Client: The site on this target has a single cysteine, set among leucine and isoleucine side chains on the C-terminal helix. The protein is a transcriptional regulator from Bacteriovoracales, or possibly one domain of it.

Target sequence: MALMNEIELEKFINTPGADHRSHLNRLKRIQGQLESLINLVEDGKYCINIVHRSKTIRGALRGFESSVMENHLRGCVAKAIQSQDTKLIDEKIDQLCTIIRKD

Starting minibinder, 86 residues: SSSSSLQQLLQAFEAFVAAHQNYFNAVDTNADALDDDDDDDKDDKDDDDDDDDDQYDDEEEEEAWENFKQALDDLEEALEAMKAAS

In silico complex, binder last:
């Protein structure tokens, strides 16, 4: 057991993933983008601008889904390092791959 | 050695996190570019610094997404290597 591994483990464990507030902040940003899209539609803007805004919102949601799964993976990886929770990691990676592959 | 496998798993996870942050950066850059287009007083055309970095770019965003998917595959591979070593 090397002190380098313990230092790396402490850094990994103490580096928080997205928590509830961070998830809410990302959702509020997406909400603002959706409000902007509504305004574009109401103003009769170019359909190109509407499509581009819609694609950006879709990308932001795709990233939000990934950040939720990242938070779960961080916990599972920490447990696998400290013990032997490889079964839980397998389940979470399978779920993430399924979600990502749907895109 | 199991220490080497653990190091590889941690490195793969950090790369996965970094690729995810790069994806959000690309998404946020595109969102910012579209917000600047909504500002109609941005008709200042005498600026010869025409980098147009606020222009929407699907290709950059999709490249970042593909890099993130690759980082996830690498993380899965590192996990399998750790399980085989244990």
């Amino acid at each position: 057991m090397a002190l380098m591994n313990e230092i790396e483990l402490e850094k990994f464990i103490n580096t928080p993933g997205a928590d509830h507030r961070s998830h809410l902040n990302r959702l509020k940003r997406i909400q603002g983008q959706l409000e902007s899209l509504i305004n574009l539609v109401e103003d009769g803007k170019y359909c190109i601008n509407i499509v581009h805004r819609s694609k950006t919102i879709r990308g932001a949601l795709r990233g939000f889904e990934s950040s939720v799964m990242e938070n779960h993976l961080r916990g599972c990886v920490a447990k696998a390092i400290q013990s032997q929770d490889t079964k839980l990691i397998d389940e979470k990676i399978d779920q993430l791959c399924t979600i990502i592959r749907k895109d | 050695s199991s220490s080497s496998s653990l190091q590889q798993l941690l490195q793969a996870f950090e790369a996965f996190v970094a690729a995810h942050q790069n994806y959000f950066n690309a998404v946020d850059t595109n969102a910012d570019a579209l917000d600047d287009d909504d500002d109609d007083d941005k008709d200042d055309k005498d600026d010869d610094d025409d980098d147009d970095d606020d222009q929407y770019d699907d290709e950059e965003e999709e490249e970042a997404w593909e890099n993130f998917k690759q980082a996830l595959d690498d993380l899965e591979e590192a996990l399998e290597a750790m399980k085989a070593a244990s």

Consultant: That cysteine is target C97, and the binder meets its surroundings with two helices joined by a long acidic loop. Every structure and binding effect here is a prediction, and none of these binders has been made or tested. Each variant is compared with the parent sequence, the best design up to that point.

Client: What does D40V do? Binder D40 lies in the loop, with no lasting hold on the target.

Consultant: The variant ranks level with the parent sequence, which stays. Valine finds no steady partner either, so the interface probably takes little notice of this side chain.

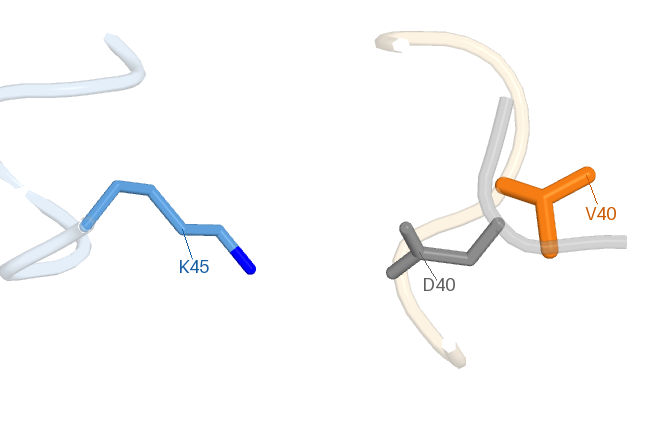
D40V is shown near target K45, with the old side chain in gray, the new one in orange and the target's residues in blue. In every panel, a dashed line is a polar contact in that particular model; the text counts only contacts that most of the models share.

Client: And L6I? That leucine, early in the binder's first helix, rests against target I81.

Consultant: No real change is expected, and the mutation is not kept. Isoleucine offers I81 a similar hydrocarbon surface. A few contacts lapse elsewhere, including the salt bridge from binder D28 to target R26, without an evident cost.

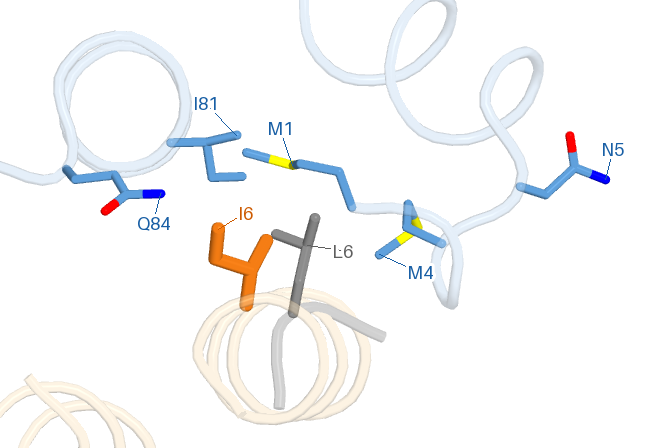
L6I is shown with target M1, M4, N5, I81 and Q84.

Client: L75Q changes a leucine in the second helix that only grazes target L73.

Consultant: It is expected to hurt, and is dropped. The variant cannot be placed reliably on the target. So slight a contact hardly explains that, but the leucine may help hold the binder's helices together, a job less suited to polar glutamine.

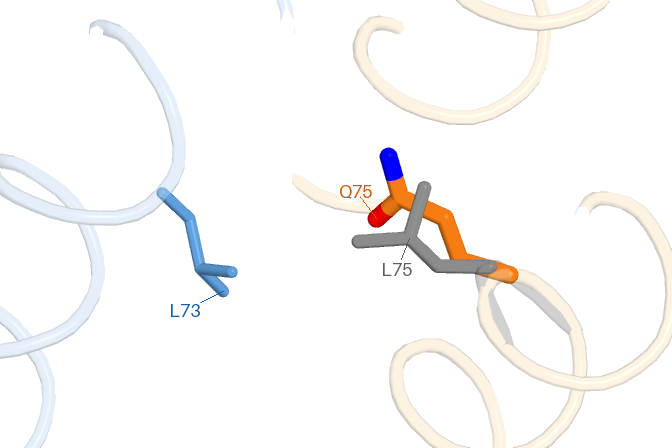
L75Q is shown near target L73, with the variant laid onto the earlier design's pose.

Client: What about D35Q+D38L in the loop? Binder D35 forms a salt bridge with target R53, while D38 has no regular partner.

Consultant: The pair is computed to be neutral, so the parent sequence stands. Q35 just brushes target S36 and R53, and L38 leans on target L40. Either the salt bridge matters little or the new hydrophobic contact offsets its loss.

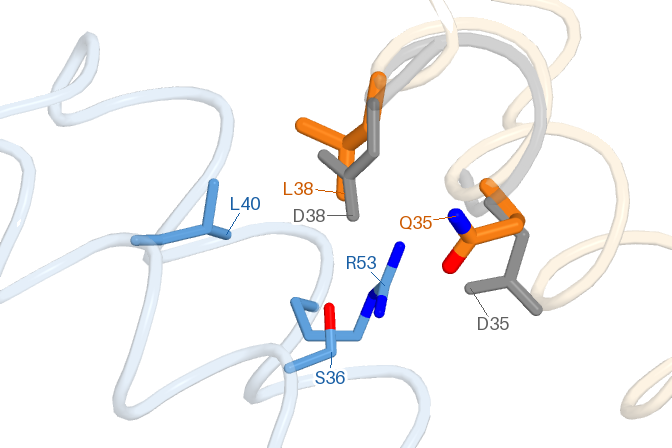
D35Q+D38L is shown with target S36, L40 and R53.

Client: Y56F removes a hydroxyl from a second-helix tyrosine that lies against target H52.

Consultant: The ranking holds steady, and tyrosine stays. Phenylalanine still meets H52 and also touches target K55, which suggests that the ring is enough for this contact.

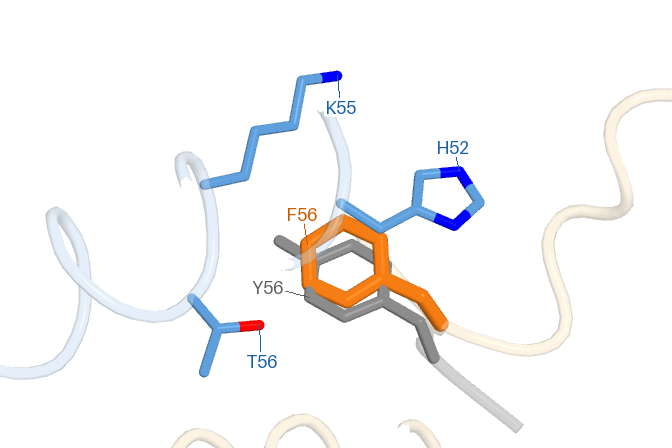
Y56F is shown with target H52, K55 and T56.

Client: How does D38V fare, at that loop aspartate with no steady contact?

Consultant: It ranks about the same and is set aside. Valine makes only glancing contact with target R53, and binder L79 loses touch with target I93. Neither hydrophobic replacement at position 38 has brought a visible benefit.

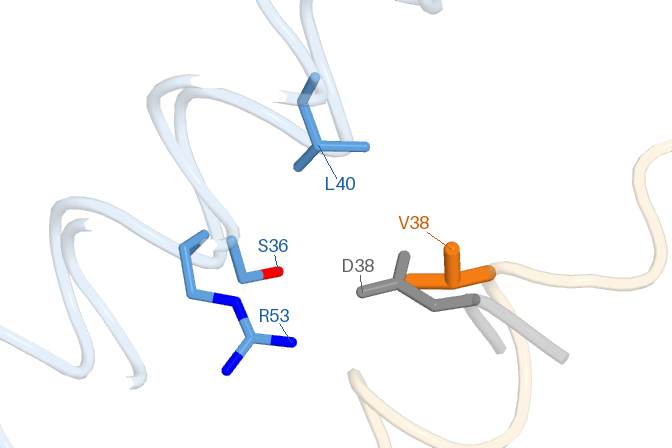
D38V is shown with target S36, L40 and R53.

Client: Consider L9P. Binder L9, in the first helix, makes marginal contact with target V77.

Consultant: This one is computed to be unfavorable and goes no further. No dependable binding arrangement emerges. Proline lacks the backbone NH that a helical hydrogen bond needs, so a disturbed helix is a likelier cause than the loss of that small contact.

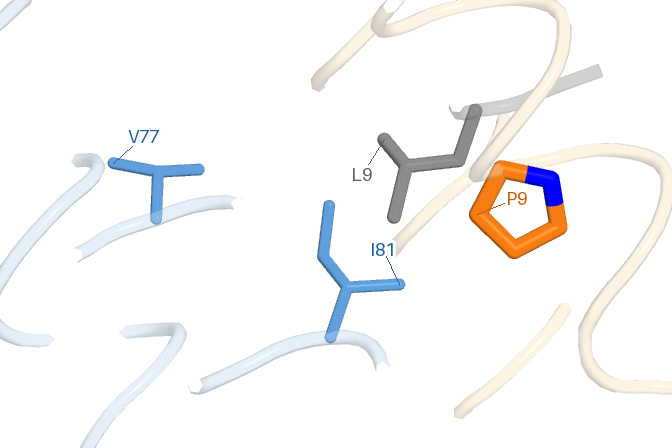
L9P is shown with target V77 and I81.

Client: What happens with N30D+L72S? Binder N30 in the first helix skims target T56, and L72 in the second sits against target L96 and C97.

Consultant: The variant ranks lower, so neither mutation is kept. Its position on the target becomes uncertain. Small, polar serine would cover the hydrophobic patch around the cysteine poorly, but the added charge at position 30 could also be responsible.

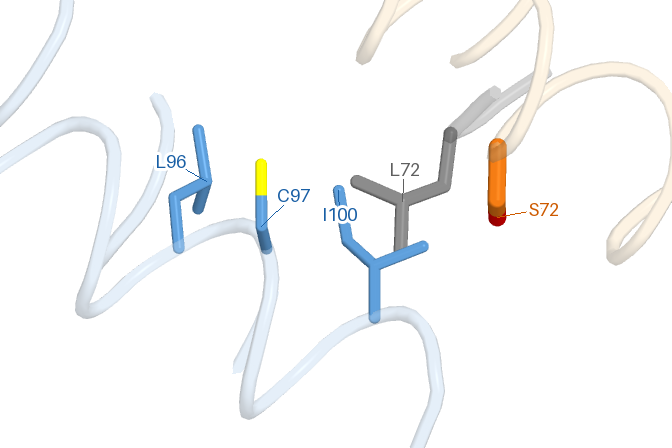
L72S is shown with target L96, C97 and I100.

Client: L79F puts a ring toward the end of the second helix, where leucine touches target I89 and I93.

Consultant: It is expected to help a great deal, and the variant becomes the parent sequence. F79 keeps both isoleucines and extends to target T86 and D90, so the broader side chain probably covers this stretch of helix more fully.

The binder also shifts. Its L6 moves from target I81 to Q84, its L10 leaves target F12 and I81, and its Q11 and F13 reach target L3 and M4, respectively. Some of the gain may come from that resettling.

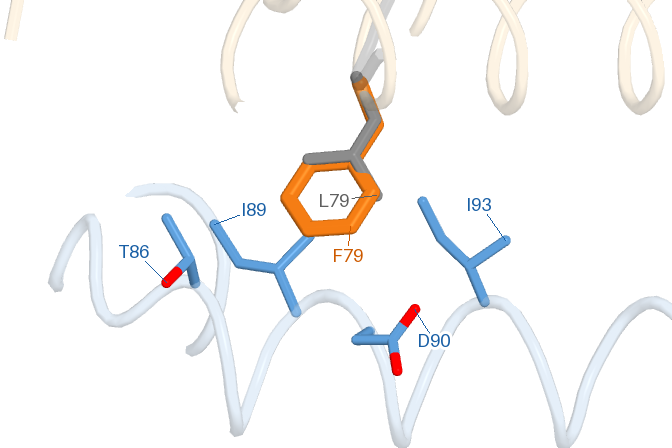
L79F is shown with target T86, I89, D90 and I93, with the old binder laid onto the new pose.

Client: On that background, what about E76Q? This second-helix glutamate touches target I93 and forms a salt bridge with target R101.

Consultant: It is expected neither to help nor to hurt, and glutamate stays. Glutamine preserves the I93 contact and hydrogen-bonds to R101. A neutral polar partner apparently serves that arginine about as well as a charged one.

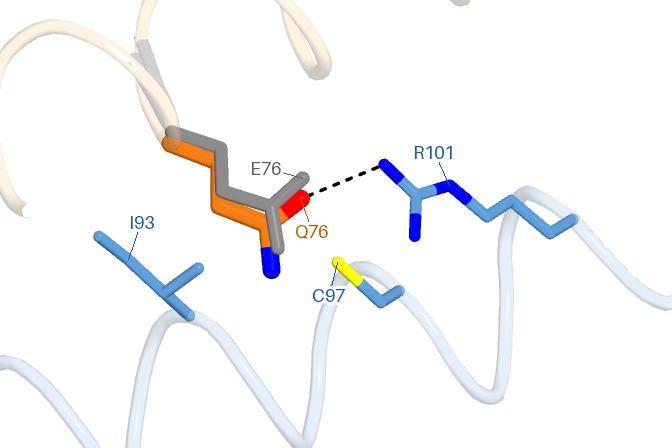
E76Q is shown with target I93, C97 and R101.

Client: H20F exchanges one ring for another in the first helix. The histidine now nestles against target S66, M69, E70 and L73.

Consultant: The variant ranks far lower and is discarded. Phenylalanine has the same neighbors, but other contacts disappear: binder F24 with target S67, binder D28 with target R26, and binder L34 with target T56. A larger, wholly nonpolar ring may fit badly beside the serine and glutamate, though the local contacts alone do not explain the drop.

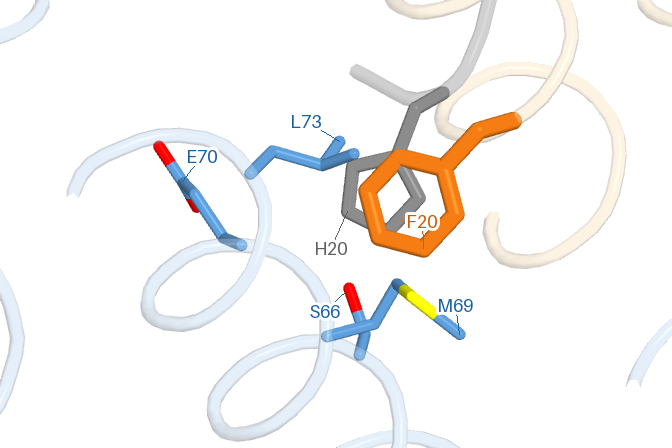
H20F is shown with target S66, M69, E70 and L73.

Client: And F24M, one helical turn along? Binder F24 spans target R26, G63, S66 and S67.

Consultant: Methionine is computed to be unfavorable, so phenylalanine remains. M24 reaches R26 and G63 but gives up the serines. The binder shifts, with its L6 returning to target I81 and its F13 leaving target M4. A flat, rigid ring probably braces this surface better than a flexible chain.

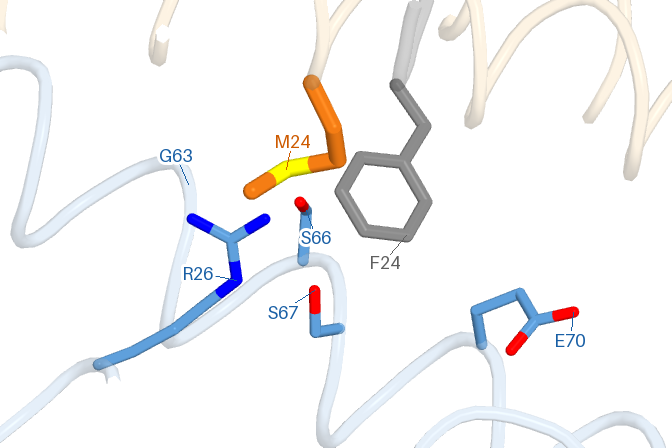
F24M is shown with target R26, G63, S66, S67 and E70.

Client: What of L9P+L72F? In this parent sequence, binder L9 contacts target I81, and binder L72 contacts target L96, C97 and I100.

Consultant: Together they are expected to hurt badly, and both are dropped. The predictions settle on no trustworthy complex. L9P was unfavorable alone in the starting design and may account for much of this, so the effect of a ring at position 72 is unresolved.

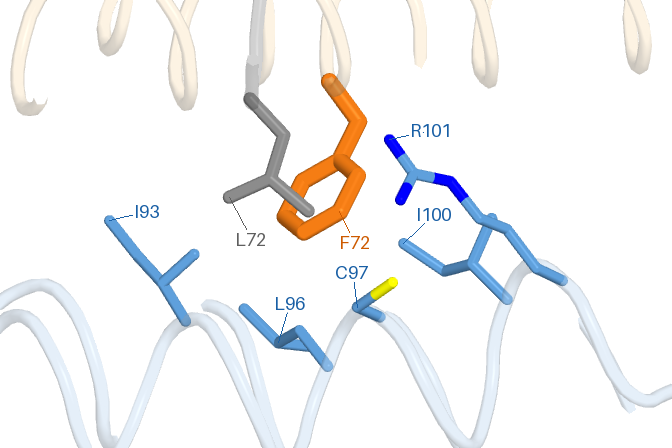
L72F is shown with target I93, L96, C97, I100 and R101.

Client: V17I adds a carbon to a first-helix valine that lies against target F12.

Consultant: The ranking is essentially unchanged, and so is the parent sequence. Isoleucine meets the same ring, while binder F13 loses target M4 and binder W65 loses target D103. Either branched hydrophobic side chain seems adequate here.

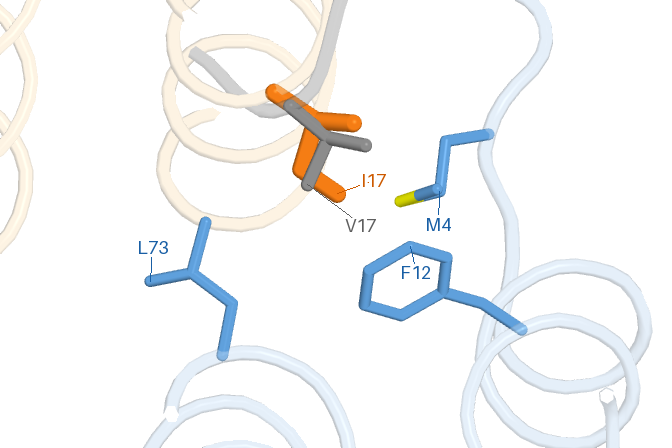
V17I is shown with target M4, F12 and L73.

Client: How about D41E+W65F? Binder D41 is in the loop, free of lasting contacts, and W65 in the second helix touches target I100 and D103.

Consultant: This pair is computed to make no difference and is not adopted. E41 stays unengaged, and F65 has the same partners as tryptophan. The smaller ring appears sufficient, at least alongside the loop mutation.

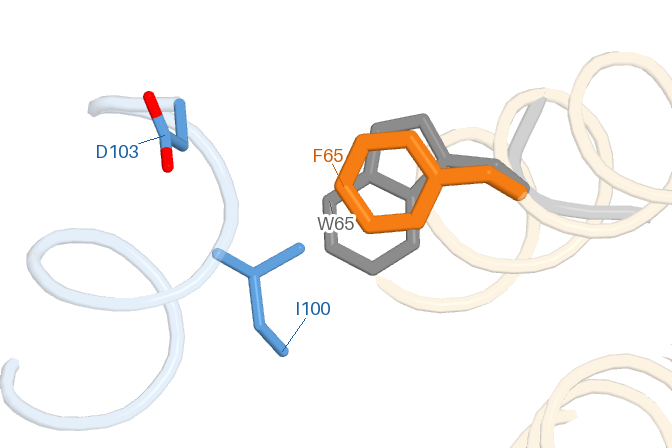
W65F is shown with target I100 and D103.

Client: L6I+K83R changes both ends of the binder. Its L6 rests on target Q84, while its K83 touches target T86 and forms a salt bridge with target D90.

Consultant: A large drop in rank follows, so the parent sequence holds. R83 keeps the salt bridge but leaves T86, and I6 lies against target I81. The binder shifts, its L10 returning to target F12 and I81 as its F13 loses target M4 and L9.

That partly reverses the rearrangement seen with L79F, which may be the reason. L6I was neutral alone, but in the earlier pose, so the blame cannot go to K83R with any certainty.

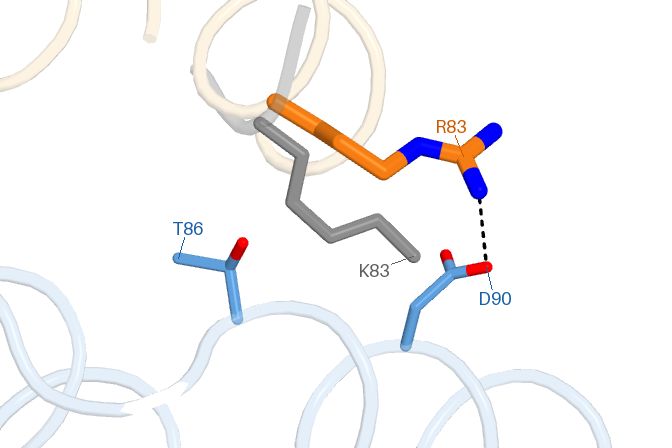
K83R is shown with target T86 and D90, with the old binder laid onto the new pose.

Client: What does E14L+L34K do? Both are in the first helix. Binder E14 touches target M4 and hydrogen-bonds to its backbone, while binder L34 touches target H52 and T56 and makes a backbone hydrogen bond with T56.

Consultant: The combination is computed to be favorable and becomes the parent sequence. L14 lies along target N5 and E8, and K34 retains only its side contact with T56. Elsewhere, binder Q7 and Q21 gain hydrogen bonds to target N5 and E70, respectively, and binder L75 reaches target I93. The contacts with target L3 and M4 fade.

Leucine may suit the spot better because it puts no negative charge near target E8. Neither mutation appears alone, however, so the credit belongs to the pair.

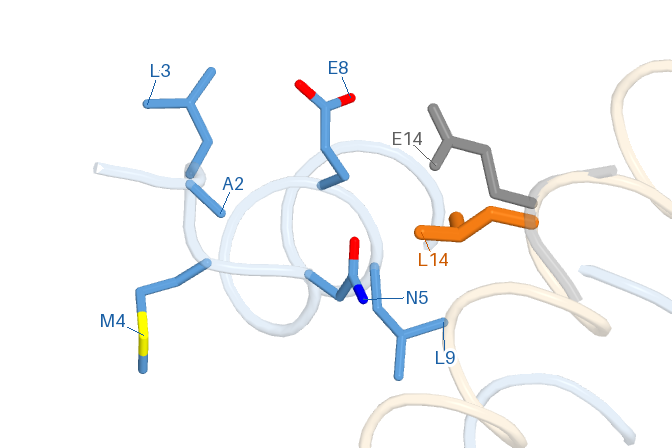
E14L is shown with target A2, L3, M4, N5, E8 and L9.

Client: What about H20Q? The binder's histidine still sits among target S66, M69, E70 and L73.

Consultant: It ranks much lower, and histidine stays. Glutamine hydrogen-bonds to S66, including its backbone, and touches E70, but loses M69 and L73. The binder shifts, and its Q7 and L10 let go of target N5.

Since phenylalanine also fares poorly, I infer that this position needs a compact ring and polarity together. Histidine has both, while each replacement offers only part of that combination.

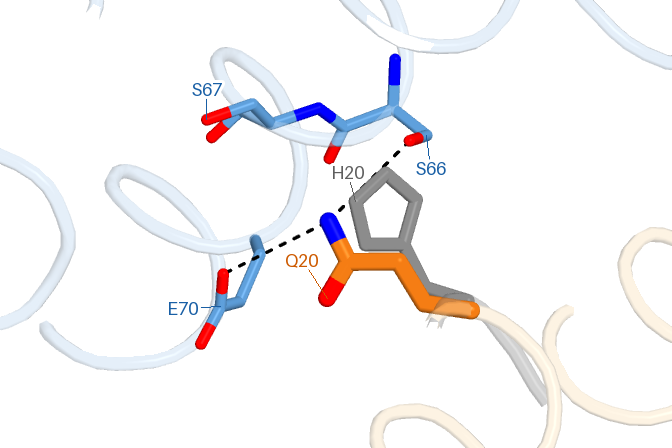
H20Q is shown with target S66, S67 and E70, with the old binder laid onto the new pose.

Client: And H20Q+D28F? Binder H20 has those same neighbors, and D28, farther along the first helix, forms a salt bridge with target R26.

Consultant: This is computed to be strongly unfavorable and is not kept. Q20 again bonds to S66 and misses M69 and L73, F28 finds no stable partner, and the binder slips away from target N5. H20Q alone already causes a large drop, so the value of the salt bridge remains unclear.

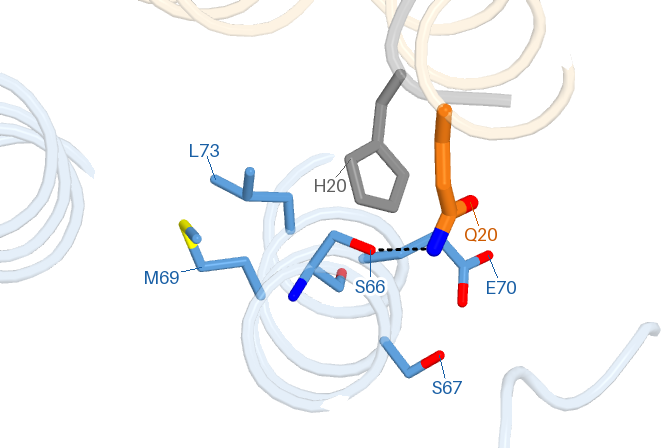
H20Q is shown with target S66, S67, M69, E70 and L73.

Client: Which design comes out best overall?

Consultant: The one carrying E14L+L34K+L79F. It ranks far higher than the starting design, and its interface is predicted with confidence.

Final sequence: SSSSSLQQLLQAFLAFVAAHQNYFNAVDTNADAKDDDDDDDKDDKDDDDDDDDDQYDDEEEEEAWENFKQALDDLEEAFEAMKAAS

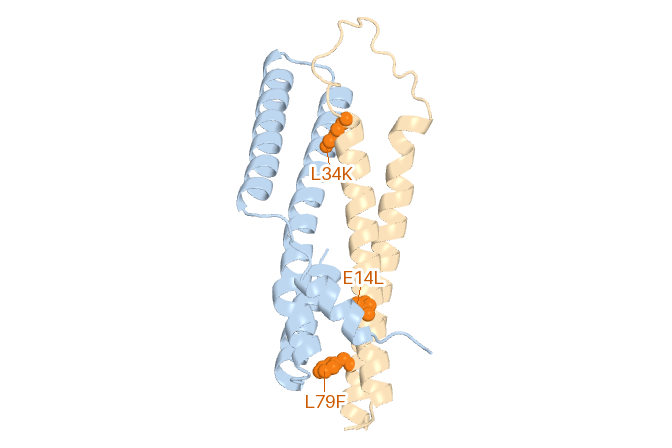
The whole final complex is shown with the target in pale blue, the binder in pale orange and the side chains that differ from the start as orange spheres.

Client: So what does this target want from a binder?

Consultant: The predictions favor hydrophobic cover along its C-terminal helix, above all phenylalanine at binder position 79 against target I89 and I93. Binder L72 covers the patch around target C97, with L75 and an aromatic residue at 65 nearby. On the binder's first helix, they favor histidine at 20 against target S66, M69, E70 and L73, and phenylalanine at 24 beside target R26 and the serines. Binder F13 fills the hydrophobic surface around target F12, V77 and I81, though it was never varied. L14 and K34 are favored as a pair.

Binder position 76 accepts glutamate or glutamine opposite target R101, position 17 accepts valine or isoleucine, and the loop mutations tried change little. The predictions argue against proline at binder position 9, glutamine at 75, methionine at 24, and phenylalanine or glutamine at 20, as well as the pairs N30D+L72S and L6I+K83R.